# Reading an antibody interface with Excise

Target, Excise: MRKAVAQSATPADSPVNEAIRVGLARRRATQGALATHLQLSQPAIHRRMTGKVAWRISELVDVAAFLGLQVSELVADEMASR

Starting antibody Fv: VH: QVQLQESGPGLVKPSETLSLTCTVSGGSISSSNYLWGWIRQPPGKGLEWIGSILFLGLTEYNPSLKSRVTISVDTSKNQFSLKMNSMTAADTAVYYCARALFGANPRLRRLSREGFDYWGQGTLVTVSS VL: QSALTQPPSVSGAPGQRVAISCTGSSASTERLPAVHWYQQLPRTAPKLLIYGGSNRASGVPDRFSGSQSGTSASLVITGLQPEDEADYFCQSLDSDETLIVFGTGTKVTVL

Folding the sequences together gives this model.
């Protein structure tokens, strides 16, 4: 029997997902390239970007590195909205 | 070498709040390369992850405990803390603080993701009237 | 949580080989995320042995080895020594159900 992920899934339009979309656009990078960097499948990235699965903190550290950001910049609006 | 030490009361009455603090020495808690976690072990039983925190304040919690748990960080004291409300006898356990293993570069970080490389010695918390 | 399943105990004579399995409770079609292994000596904190399936932590003798394939992982101790008598736990990340999950634990007995 499967149980819900800790912290529950976030909405697709969460502040962190919006920051990721902006970062990808600025770098002209795809979700596929992000998936390769994180060593996750493209469907796994899609589930996080659509809010079906919450990002883990450890994944967000790697996302920030891929986007050329500090993790504090990536999560700033999410932390402010808590 | 990084060291972690738990401190707090060893005895808590039913329905009261457990408050524990982990002091980190030999290294800084203020790093985007590490998470800081709480894990517990009831006597004679296995390990249960309670939650983790990044020094910026971002937290993850075990969903079975989330409604009762708050983890916080005080970077000025190089400490992070656990509060757990509504304690019962089932919460009697050794409580450990630990550092989640992150590598300094992306390859090592992905290999070590969420492994705990440094642990405190643990503190027994007994819930009893 | 779902726990990772381990045998409750294994035993071996000094010098022998023992193996400990760690199996996820998720559907068999999904790969088990990176698995870590811990040794816990009596009345002590766990100590990291293996991270990322097969990488030995600093100071861990090479008689300890780990492997991981598909939905399972294994810890192997060769040249078993009396000081290896301890409890051993696997740990993984379960992004679908639980962020961090430990195994049920295995007691290794040296005969």
């Amino acid at each position: 029997m499967r149980k819900a992920v800790a912290q529950s899934a976030t909405p697709a339009d969460s502040p962190v997902n919006e920051a990721i979309r902006v970062g990808l656009a600025r770098r002209r990078a795809t979700q596929g390239a992000l998936a390769t960097h994180l060593q996750l499948s493209q469907p796994a990235i899609h589930r996080r970007m659509t809010g079906k699965v919450a990002w883990r903190i450890s994944e967000l550290v790697d996302v920030a590195a891929f986007l050329g950001l500090q993790v504090s910049e990536l999560v700033a609006d999410e932390m402010a909205s808590r | 070498q990084v060291q972690l030490q738990e401190s707090g009361p060893g005895l808590v009455k039913p329905s009261e709040t457990l408050s524990l603090t982990c002091t980190v020495s030999g290294g800084s808690i203020s790093s985007s390369n590490y998470l800081w976690g709480w894990i517990r072990q009831p006597p004679g039983k296995g390990l249960e992850w309670i939650g983790s925190i990044l020094f910026l304040g971002l937290t993850e919690y075990n969903p079975s405990l989330k409604s009762r748990v708050t983890i916080s960080v005080d970077t000025s004291k190089n400490q992070f803390s656990l509060k757990m409300n509504s304690m019962t006898a089932a919460d009697t356990a050794v409580y450990y603080c630990a550092r989640a293993l992150f590598g300094a570069n992306p390859r090592l970080r992905r290999l070590s993701r969420e492994g705990f490389d440094y642990w405190g010695q643990g503190t027994l918390v007994t819930v009893s009237s | 949580q779902s726990a990772l399943t381990q045998p409750p105990s294994v035993s071996g004579a000094p010098g022998q080989r023992v193996a400990i399995s760690c199996t996820g409770s998720s559907a068999s079609t999904e790969r088990l995320p990176a698995v870590h292994w811990y040794q816990q000596l009596p009345r002590t904190a766990p100590k990291l042995l293996i991270y990322g399936g097969s990488n030995r932590a600093s100071g861990v003798p090479d008689r300890f080895s780990g492997s991981q394939s598909g939905t399972s992982a294994s810890l192997v101790i060769t040249g078993l020594q009396p000081e290896d008598e301890a409890d051993y736990f696997c740990q993984s990340l379960d992004s679908d159900e639980t962020l961090i999950v430990f195994g049920t634990g295995t007691k290794v007995t040296v005969l």

The site combines a hydrophobic patch around target Ile57 and Met79 with polar neighbours, including Gln39, Arg56, Ser58 and Asp62. All structures and binding outcomes here are computed, not measured.

Binder residues are marked HC (heavy chain) or LC (light chain); unmarked residues belong to the target. Numbering is sequential along each chain. Each candidate is built on and compared with the running best, initially the starting antibody.

## The heavy-chain loops

Would HC Leu58Val, HC Thr59Asp, HC Arg110Phe and LC Asp96Tyr be worth keeping?

Prediction: No, binding declines. HC Leu58, in CDR-H2, rests on Ile57 and Met79, and a shorter valine may underfill that space. HC Arg110 originally meets Gln39. The candidate cannot be placed reliably, so its contacts are unknown.

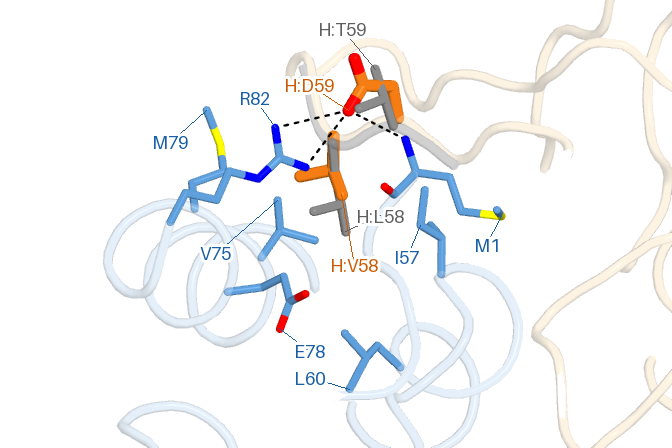
HC Leu58Val and HC Thr59Asp near target Ile57 and Met79, with old side chains gray, new ones orange and target residues blue. Throughout, dashed lines are the polar contacts of just the one model drawn; the text follows the consensus of the predictions, so the two can differ.

What are HC Tyr61Trp, HC Pro106Arg, HC Arg110Gln and LC Ser26Arg likely to do to binding?

Prediction: Likely diminish it. In CDR-H3, HC Arg106 gains a hydrogen bond to the His37 backbone, and HC Gln110 still meets Gln39. However, the binder shifts, pulling HC Leu56 off Ser72 and HC Leu58 off Met79. Those losses may outweigh the gain.

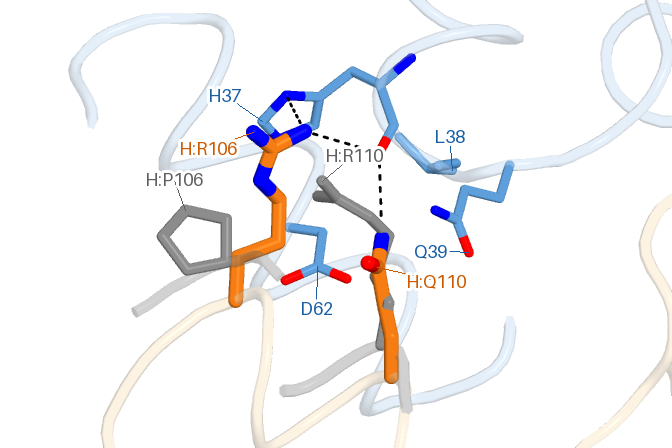
HC Arg110Gln and HC Pro106Arg near target His37, Gln39 and Asp62.

Is the candidate with HC Leu35Ser, HC Leu56Gly, HC Glu60Asp and HC Arg109Leu worth pursuing?

Prediction: No, it binds far worse, with no dependable pose. HC Glu60 hydrogen-bonds to the Ile57 backbone, which a shorter aspartate may not reach. The leucines that lie against Ile57 and Ser72 also disappear, so the cause stays uncertain.

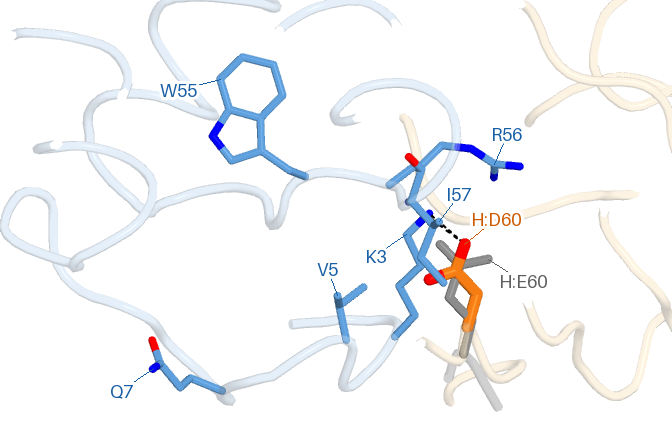
HC Glu60Asp near target Arg56 and Ile57.

Will HC Phe102Leu, HC Arg113Trp, LC Ser26Asn and LC Leu93Lys make binding worse?

Prediction: Yes, far worse, and the arrangement is unresolved. Tryptophan cannot reproduce the salt bridge from HC Arg113 to Asp62. In CDR-L3, lysine replaces a leucine resting on Arg56, possibly bringing like charges together.

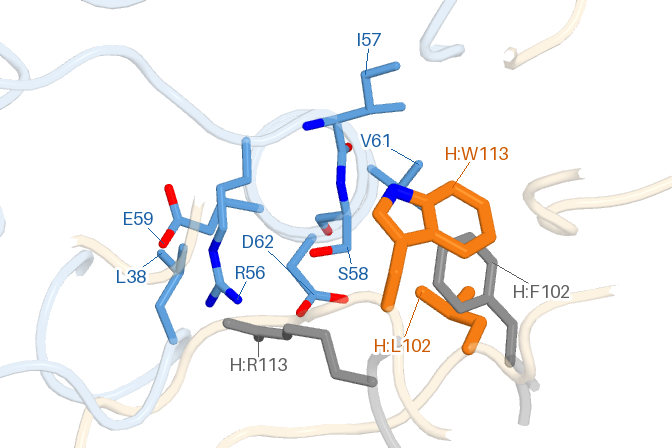
HC Arg113Trp and HC Phe102Leu, overlaid on the earlier pose, near target Ser58 and Asp62.

Do HC Leu56Asn, HC Arg110Leu, HC Glu114His and LC Glu97Trp weaken or strengthen the grip?

Prediction: They weaken it greatly. No trustworthy pose emerges. The residues replaced include HC Glu114, which hydrogen-bonds to Ser58, and HC Leu56, which lies against Ser72. Removing two acids may also be unfavorable near Arg56.

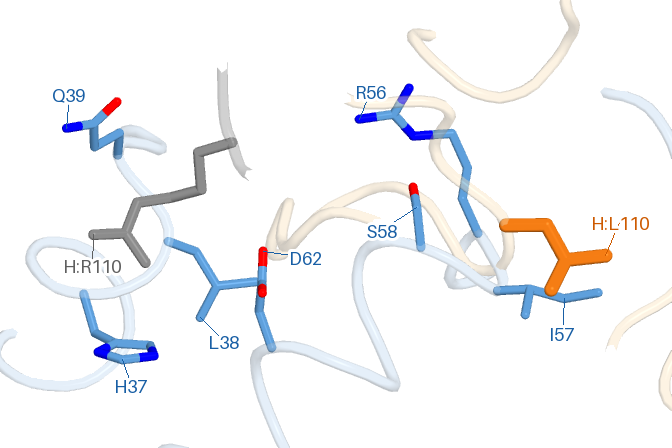
HC Arg110Leu, overlaid on the earlier pose, near target His37, Leu38 and Gln39.

## CDR-L3 and the hydrophobic patch

If HC Ser112Arg and LC Leu99Tyr were adopted, would they be worth keeping?

Prediction: No, binding declines. HC position 112 has no lasting target contact with either side chain, and LC position 99 only grazes Arg56. The pose moves, but the contacts do not explain the decline.

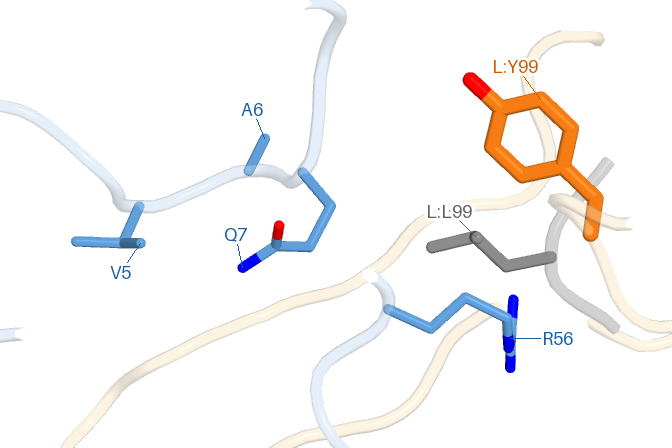
LC Leu99Tyr near target Gln7 and Arg56.

How are HC Leu56Ile and LC Thr98Ser likely to affect binding?

Prediction: They likely enhance it, and both carry forward into the running best. HC Ile56 keeps the Ser72 contact. Unlike the threonine, LC Ser98 engages the target, hydrogen-bonding to the Ala54 backbone and, through its own backbone, to Arg56. As the pose shifts, HC Leu58 reaches Val75 and LC Glu30 pairs with Arg47. The smaller serine may let CDR-L3 settle closer, though neither substitution is tested alone.

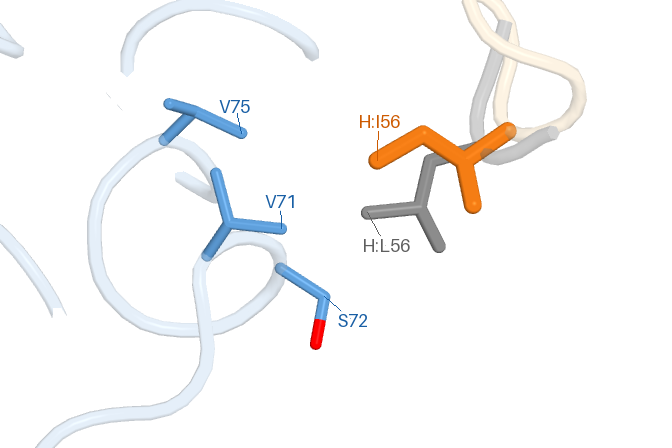
HC Leu56Ile near target Val71, Ser72 and Val75.

Does the candidate with HC Leu35Ala, HC Leu101Ala, HC Ala104Ile and HC Ser112Arg merit pursuit?

Prediction: Yes, it binds better and becomes the running best. None of the new side chains steadily touches the target, and HC position 35, in CDR-H1, loses its Ile57 contact. Elsewhere, the backbones of LC Asp96 and LC Glu97 gain hydrogen bonds to Arg48, while the Val75 contact, the Arg47 salt bridge and LC Leu93's packing on Arg56 lapse. The benefit may come indirectly, through loop shape.

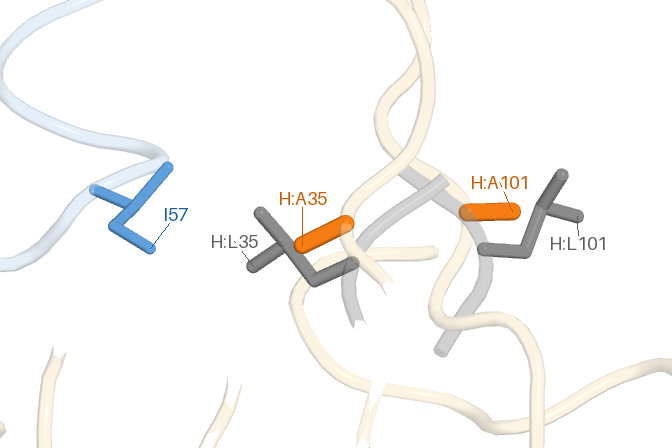
HC Leu35Ala and HC Leu101Ala near target Ile57.

Will the candidate with HC Ile53Leu, HC Leu58Asn, HC Arg113Gly and LC Leu93Tyr bind worse?

Prediction: Yes, far worse, with no settled placement. Polar asparagine seems a poor match for Ile57 and Met79, and glycine removes HC Arg113's salt bridge to Asp62. Either could contribute.

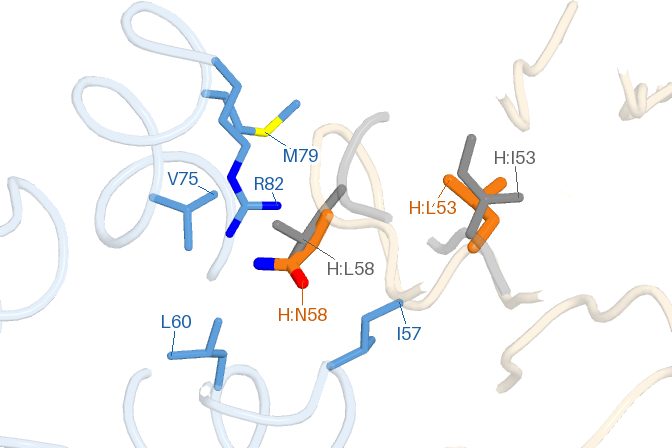
HC Leu58Asn and HC Ile53Leu, overlaid on the earlier pose, near target Ile57 and Met79.

Is the grip weakened or strengthened by HC Ser52Leu and HC Thr59Ile?

Prediction: It is weakened. Both CDR-H2 positions originally just brush Ile57. HC Ile59 now meets Ala4 and Val5 and forms backbone hydrogen bonds with Val5 and Gln7. The shifted binder loses the HC Arg109 salt bridge to Asp62 and the LC Asp96 bond to Arg48, so engaging the target's N-terminus appears a poor trade.

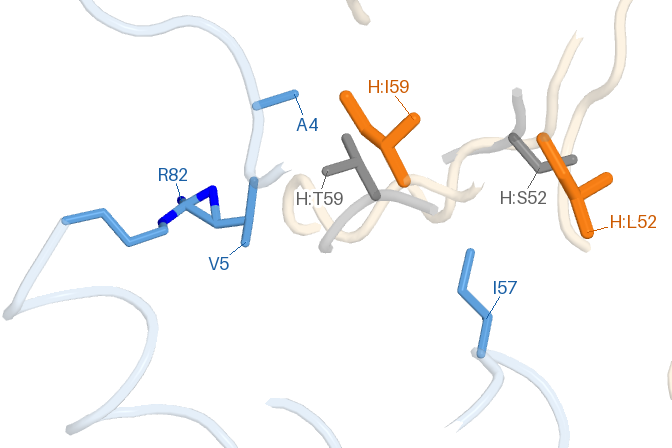
HC Thr59Ile and HC Ser52Leu near target Ala4, Val5 and Ile57.

## The charged flanks

Would HC Phe102Leu and HC Arg113Ser be worth adopting?

Prediction: No, binding declines. The HC Phe102 ring spans Ile57, Ser58 and Val61, whereas leucine reaches only Ser58. HC Ser113 leaves Asp62, and HC Arg109 loses its salt bridge there too. Reduced hydrophobic coverage and lost charge pairing plausibly both matter.

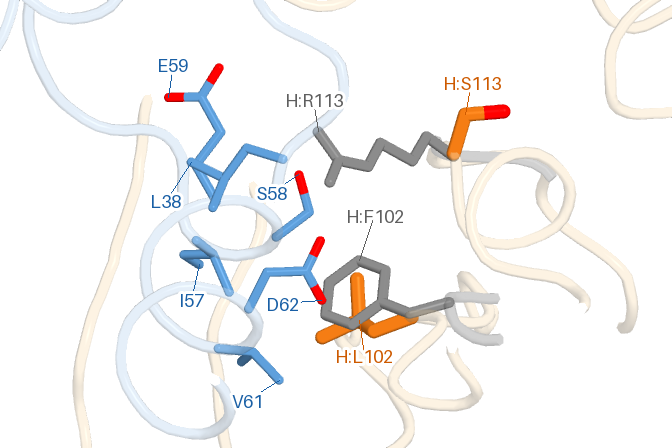
HC Phe102Leu and HC Arg113Ser near target Ile57, Ser58, Val61 and Asp62.

What are HC Gly57Met and LC Asp96Ile likely to do to binding?

Prediction: Likely diminish it sharply, leaving the pose uncertain. HC Gly57 skims Met79, and methionine may crowd or strain its loop. LC Asp96 rests on Val53 and bonds to Arg48 through its backbone; isoleucine removes a negative charge from this basic region.

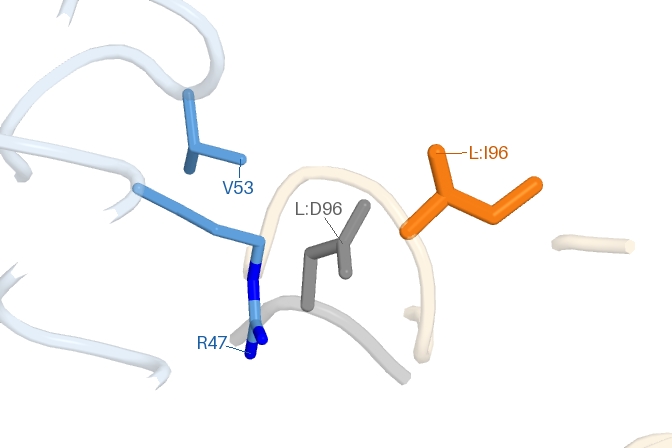
LC Asp96Ile, overlaid on the earlier pose, near target Arg47 and Val53.

Is the candidate with HC Ser32Thr and LC Leu93Gln worth pursuing?

Prediction: No, it binds far worse. Before and after, HC position 32 only brushes Val61 and Val71, and LC position 93 only brushes Arg56. The binder moves, losing HC Phe102's contact with Ile57 and HC Arg109's salt bridge to Asp62. These changes do not readily explain so large a drop.

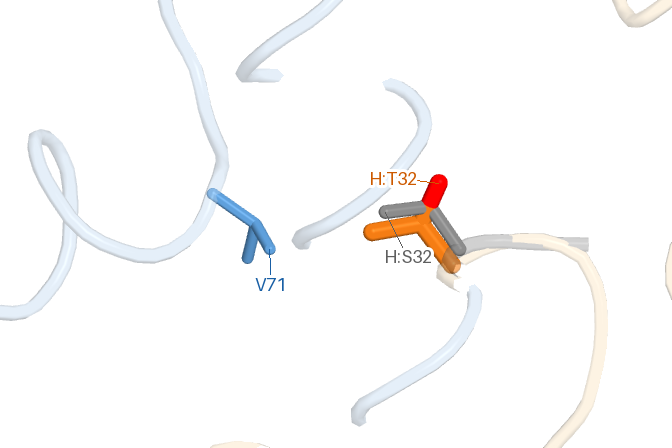
HC Ser32Thr near target Val71.

Are HC Leu111Arg and LC Leu99Tyr going to make binding worse?

Prediction: No, better, and both join the running best. HC Leu111 has no stable contact, but arginine reaches Asp62 and forms a salt bridge as HC Arg109 gives up its own. LC Tyr99 grazes Arg56, and LC Leu93 packs there again, while HC Phe102 leaves Ile57 and HC Arg110 leaves Gln39. HC position 111 may offer a better approach to Asp62, though its effect is not isolated.

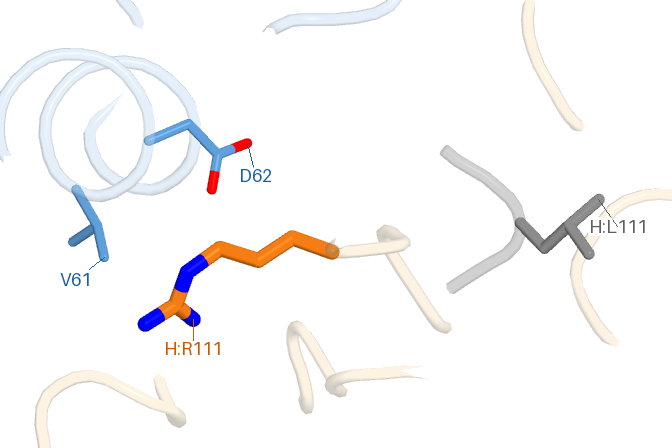
HC Leu111Arg near target Val61 and Asp62, with the old binder overlaid on the new pose.

Do HC Ser52Arg, HC Ile53Phe, HC Phe102His and LC Glu97Trp weaken or strengthen the grip?

Prediction: They weaken it greatly. LC Trp97 adds packing around Gln39, Leu40, Ser41 and Ala44. However, HC Arg52 puts positive charge beside Arg56, HC His102 loses Ser58 and Val61, and CDR-H2 slips off Val71 and Ser72. Repulsion and lost packing probably outweigh the new contacts.

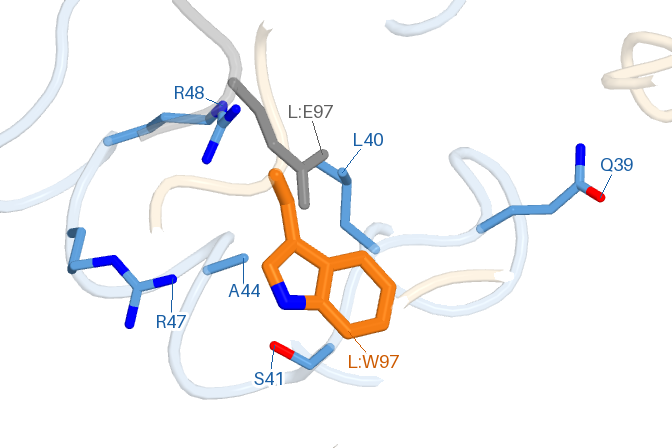
LC Glu97Trp near target Gln39, Leu40, Ser41, Ala44 and Arg48.

## The rim and its neighbours

Would HC Ala100Leu and HC Arg109Gly be worth keeping?

Prediction: Not especially; binding barely changes, and the running best stays. HC Leu100 only skims Arg56, and HC Arg109 no longer has a steady contact to lose. In the shifted pose, HC Glu114 bonds to Arg56 and Ser58 and HC Phe102 regains Ile57, perhaps offsetting HC Arg113's lost salt bridge to Asp62.

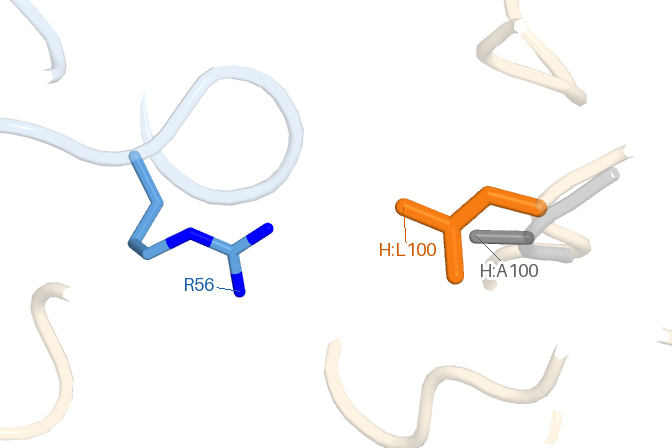
HC Ala100Leu near target Arg56.

What effect are HC Ser30Asn and LC Thr29Gly likely to have on binding?

Prediction: Likely little or none, so neither is kept. These CDR-H1 and CDR-L1 positions make no sustained target contact before or after, which fits the outcome.

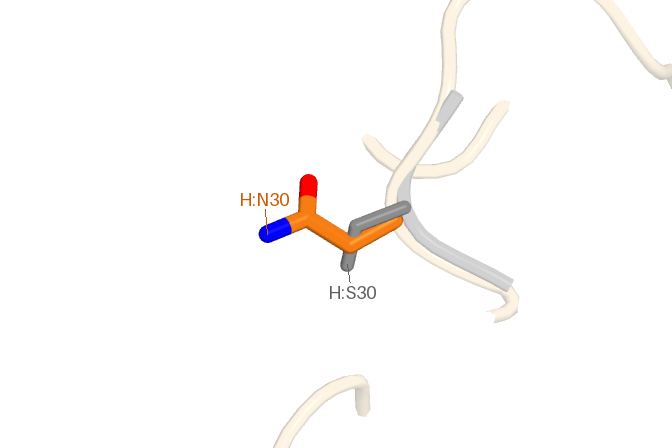
HC Ser30Asn, with no target residue close enough to draw.

Does the candidate with HC Leu58Ile and HC Arg111Gly merit pursuit?

Prediction: No, it binds worse. HC Ile58 keeps Met79 but trades Ile57 for Val75. HC Gly111 cannot pair with Asp62, and although HC Arg109 takes over that salt bridge, LC Leu93 loses its packing on Arg56. Both side-chain shape and the arginine's position may matter.

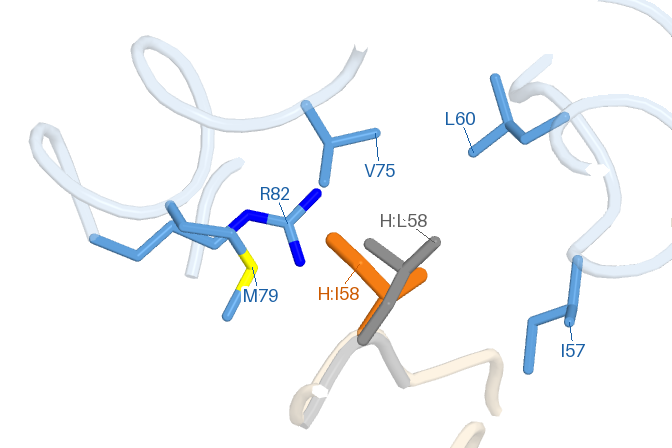
HC Leu58Ile near target Ile57, Val75 and Met79.

## The assembled interface

The best design overall: VH: QVQLQESGPGLVKPSETLSLTCTVSGGSISSSNYAWGWIRQPPGKGLEWIGSILFIGLTEYNPSLKSRVTISVDTSKNQFSLKMNSMTAADTAVYYCARAAFGINPRLRRRRREGFDYWGQGTLVTVSS VL: QSALTQPPSVSGAPGQRVAISCTGSSASTERLPAVHWYQQLPRTAPKLLIYGGSNRASGVPDRFSGSQSGTSASLVITGLQPEDEADYFCQSLDSDESYIVFGTGTKVTVL

It carries HC Leu35Ala, HC Leu56Ile, HC Leu101Ala, HC Ala104Ile, HC Leu111Arg, HC Ser112Arg, LC Thr98Ser and LC Leu99Tyr. It is predicted to bind far better than the starting antibody, with a confidently modelled interface. HC Ser112Arg and LC Leu99Tyr fare poorly as a pair on the starting antibody yet each enters with a later improvement, suggesting that context matters.

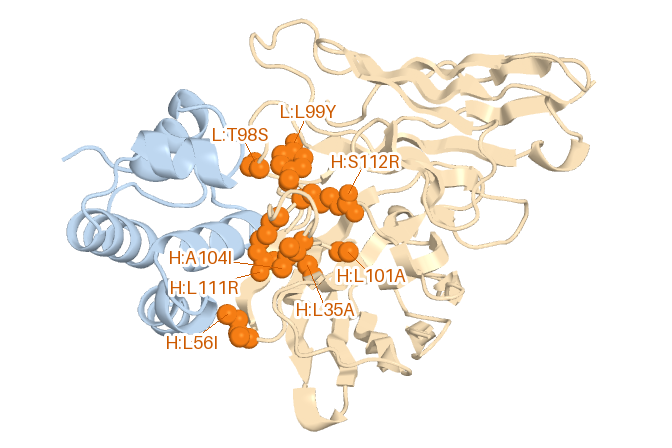
The whole final complex, with the target pale blue, the binder pale orange and side chains that differ from the start as orange spheres.

## What Excise wants from a binder

The predictions favor hydrophobic coverage of the central patch: HC Ala35 and HC Leu58 against Ile57, with the leucine also reaching Met79, HC Leu54 and HC Ile56 against Val71, and the HC Phe102 ring over Ser58 and Val61.

Around it, they favor complementary charges. HC Arg111 and HC Arg113 pair with Asp62, LC Glu30 with Arg47, and HC Glu60 with Arg56 while also bonding to the Ile57 backbone. CDR-L3 adds aliphatic packing on Arg56 through LC Leu93 and LC Ile100, contact with Val53 through LC Asp96, and a backbone bond to Arg48 through LC Glu97.

The predictions disfavor candidates that replace HC Leu58, HC Phe102, LC Leu93 or the arginines facing Asp62, put positive charge beside Arg56, or gain peripheral contacts while losing established ones. Because every candidate combines substitutions, these preferences are inferred from patterns.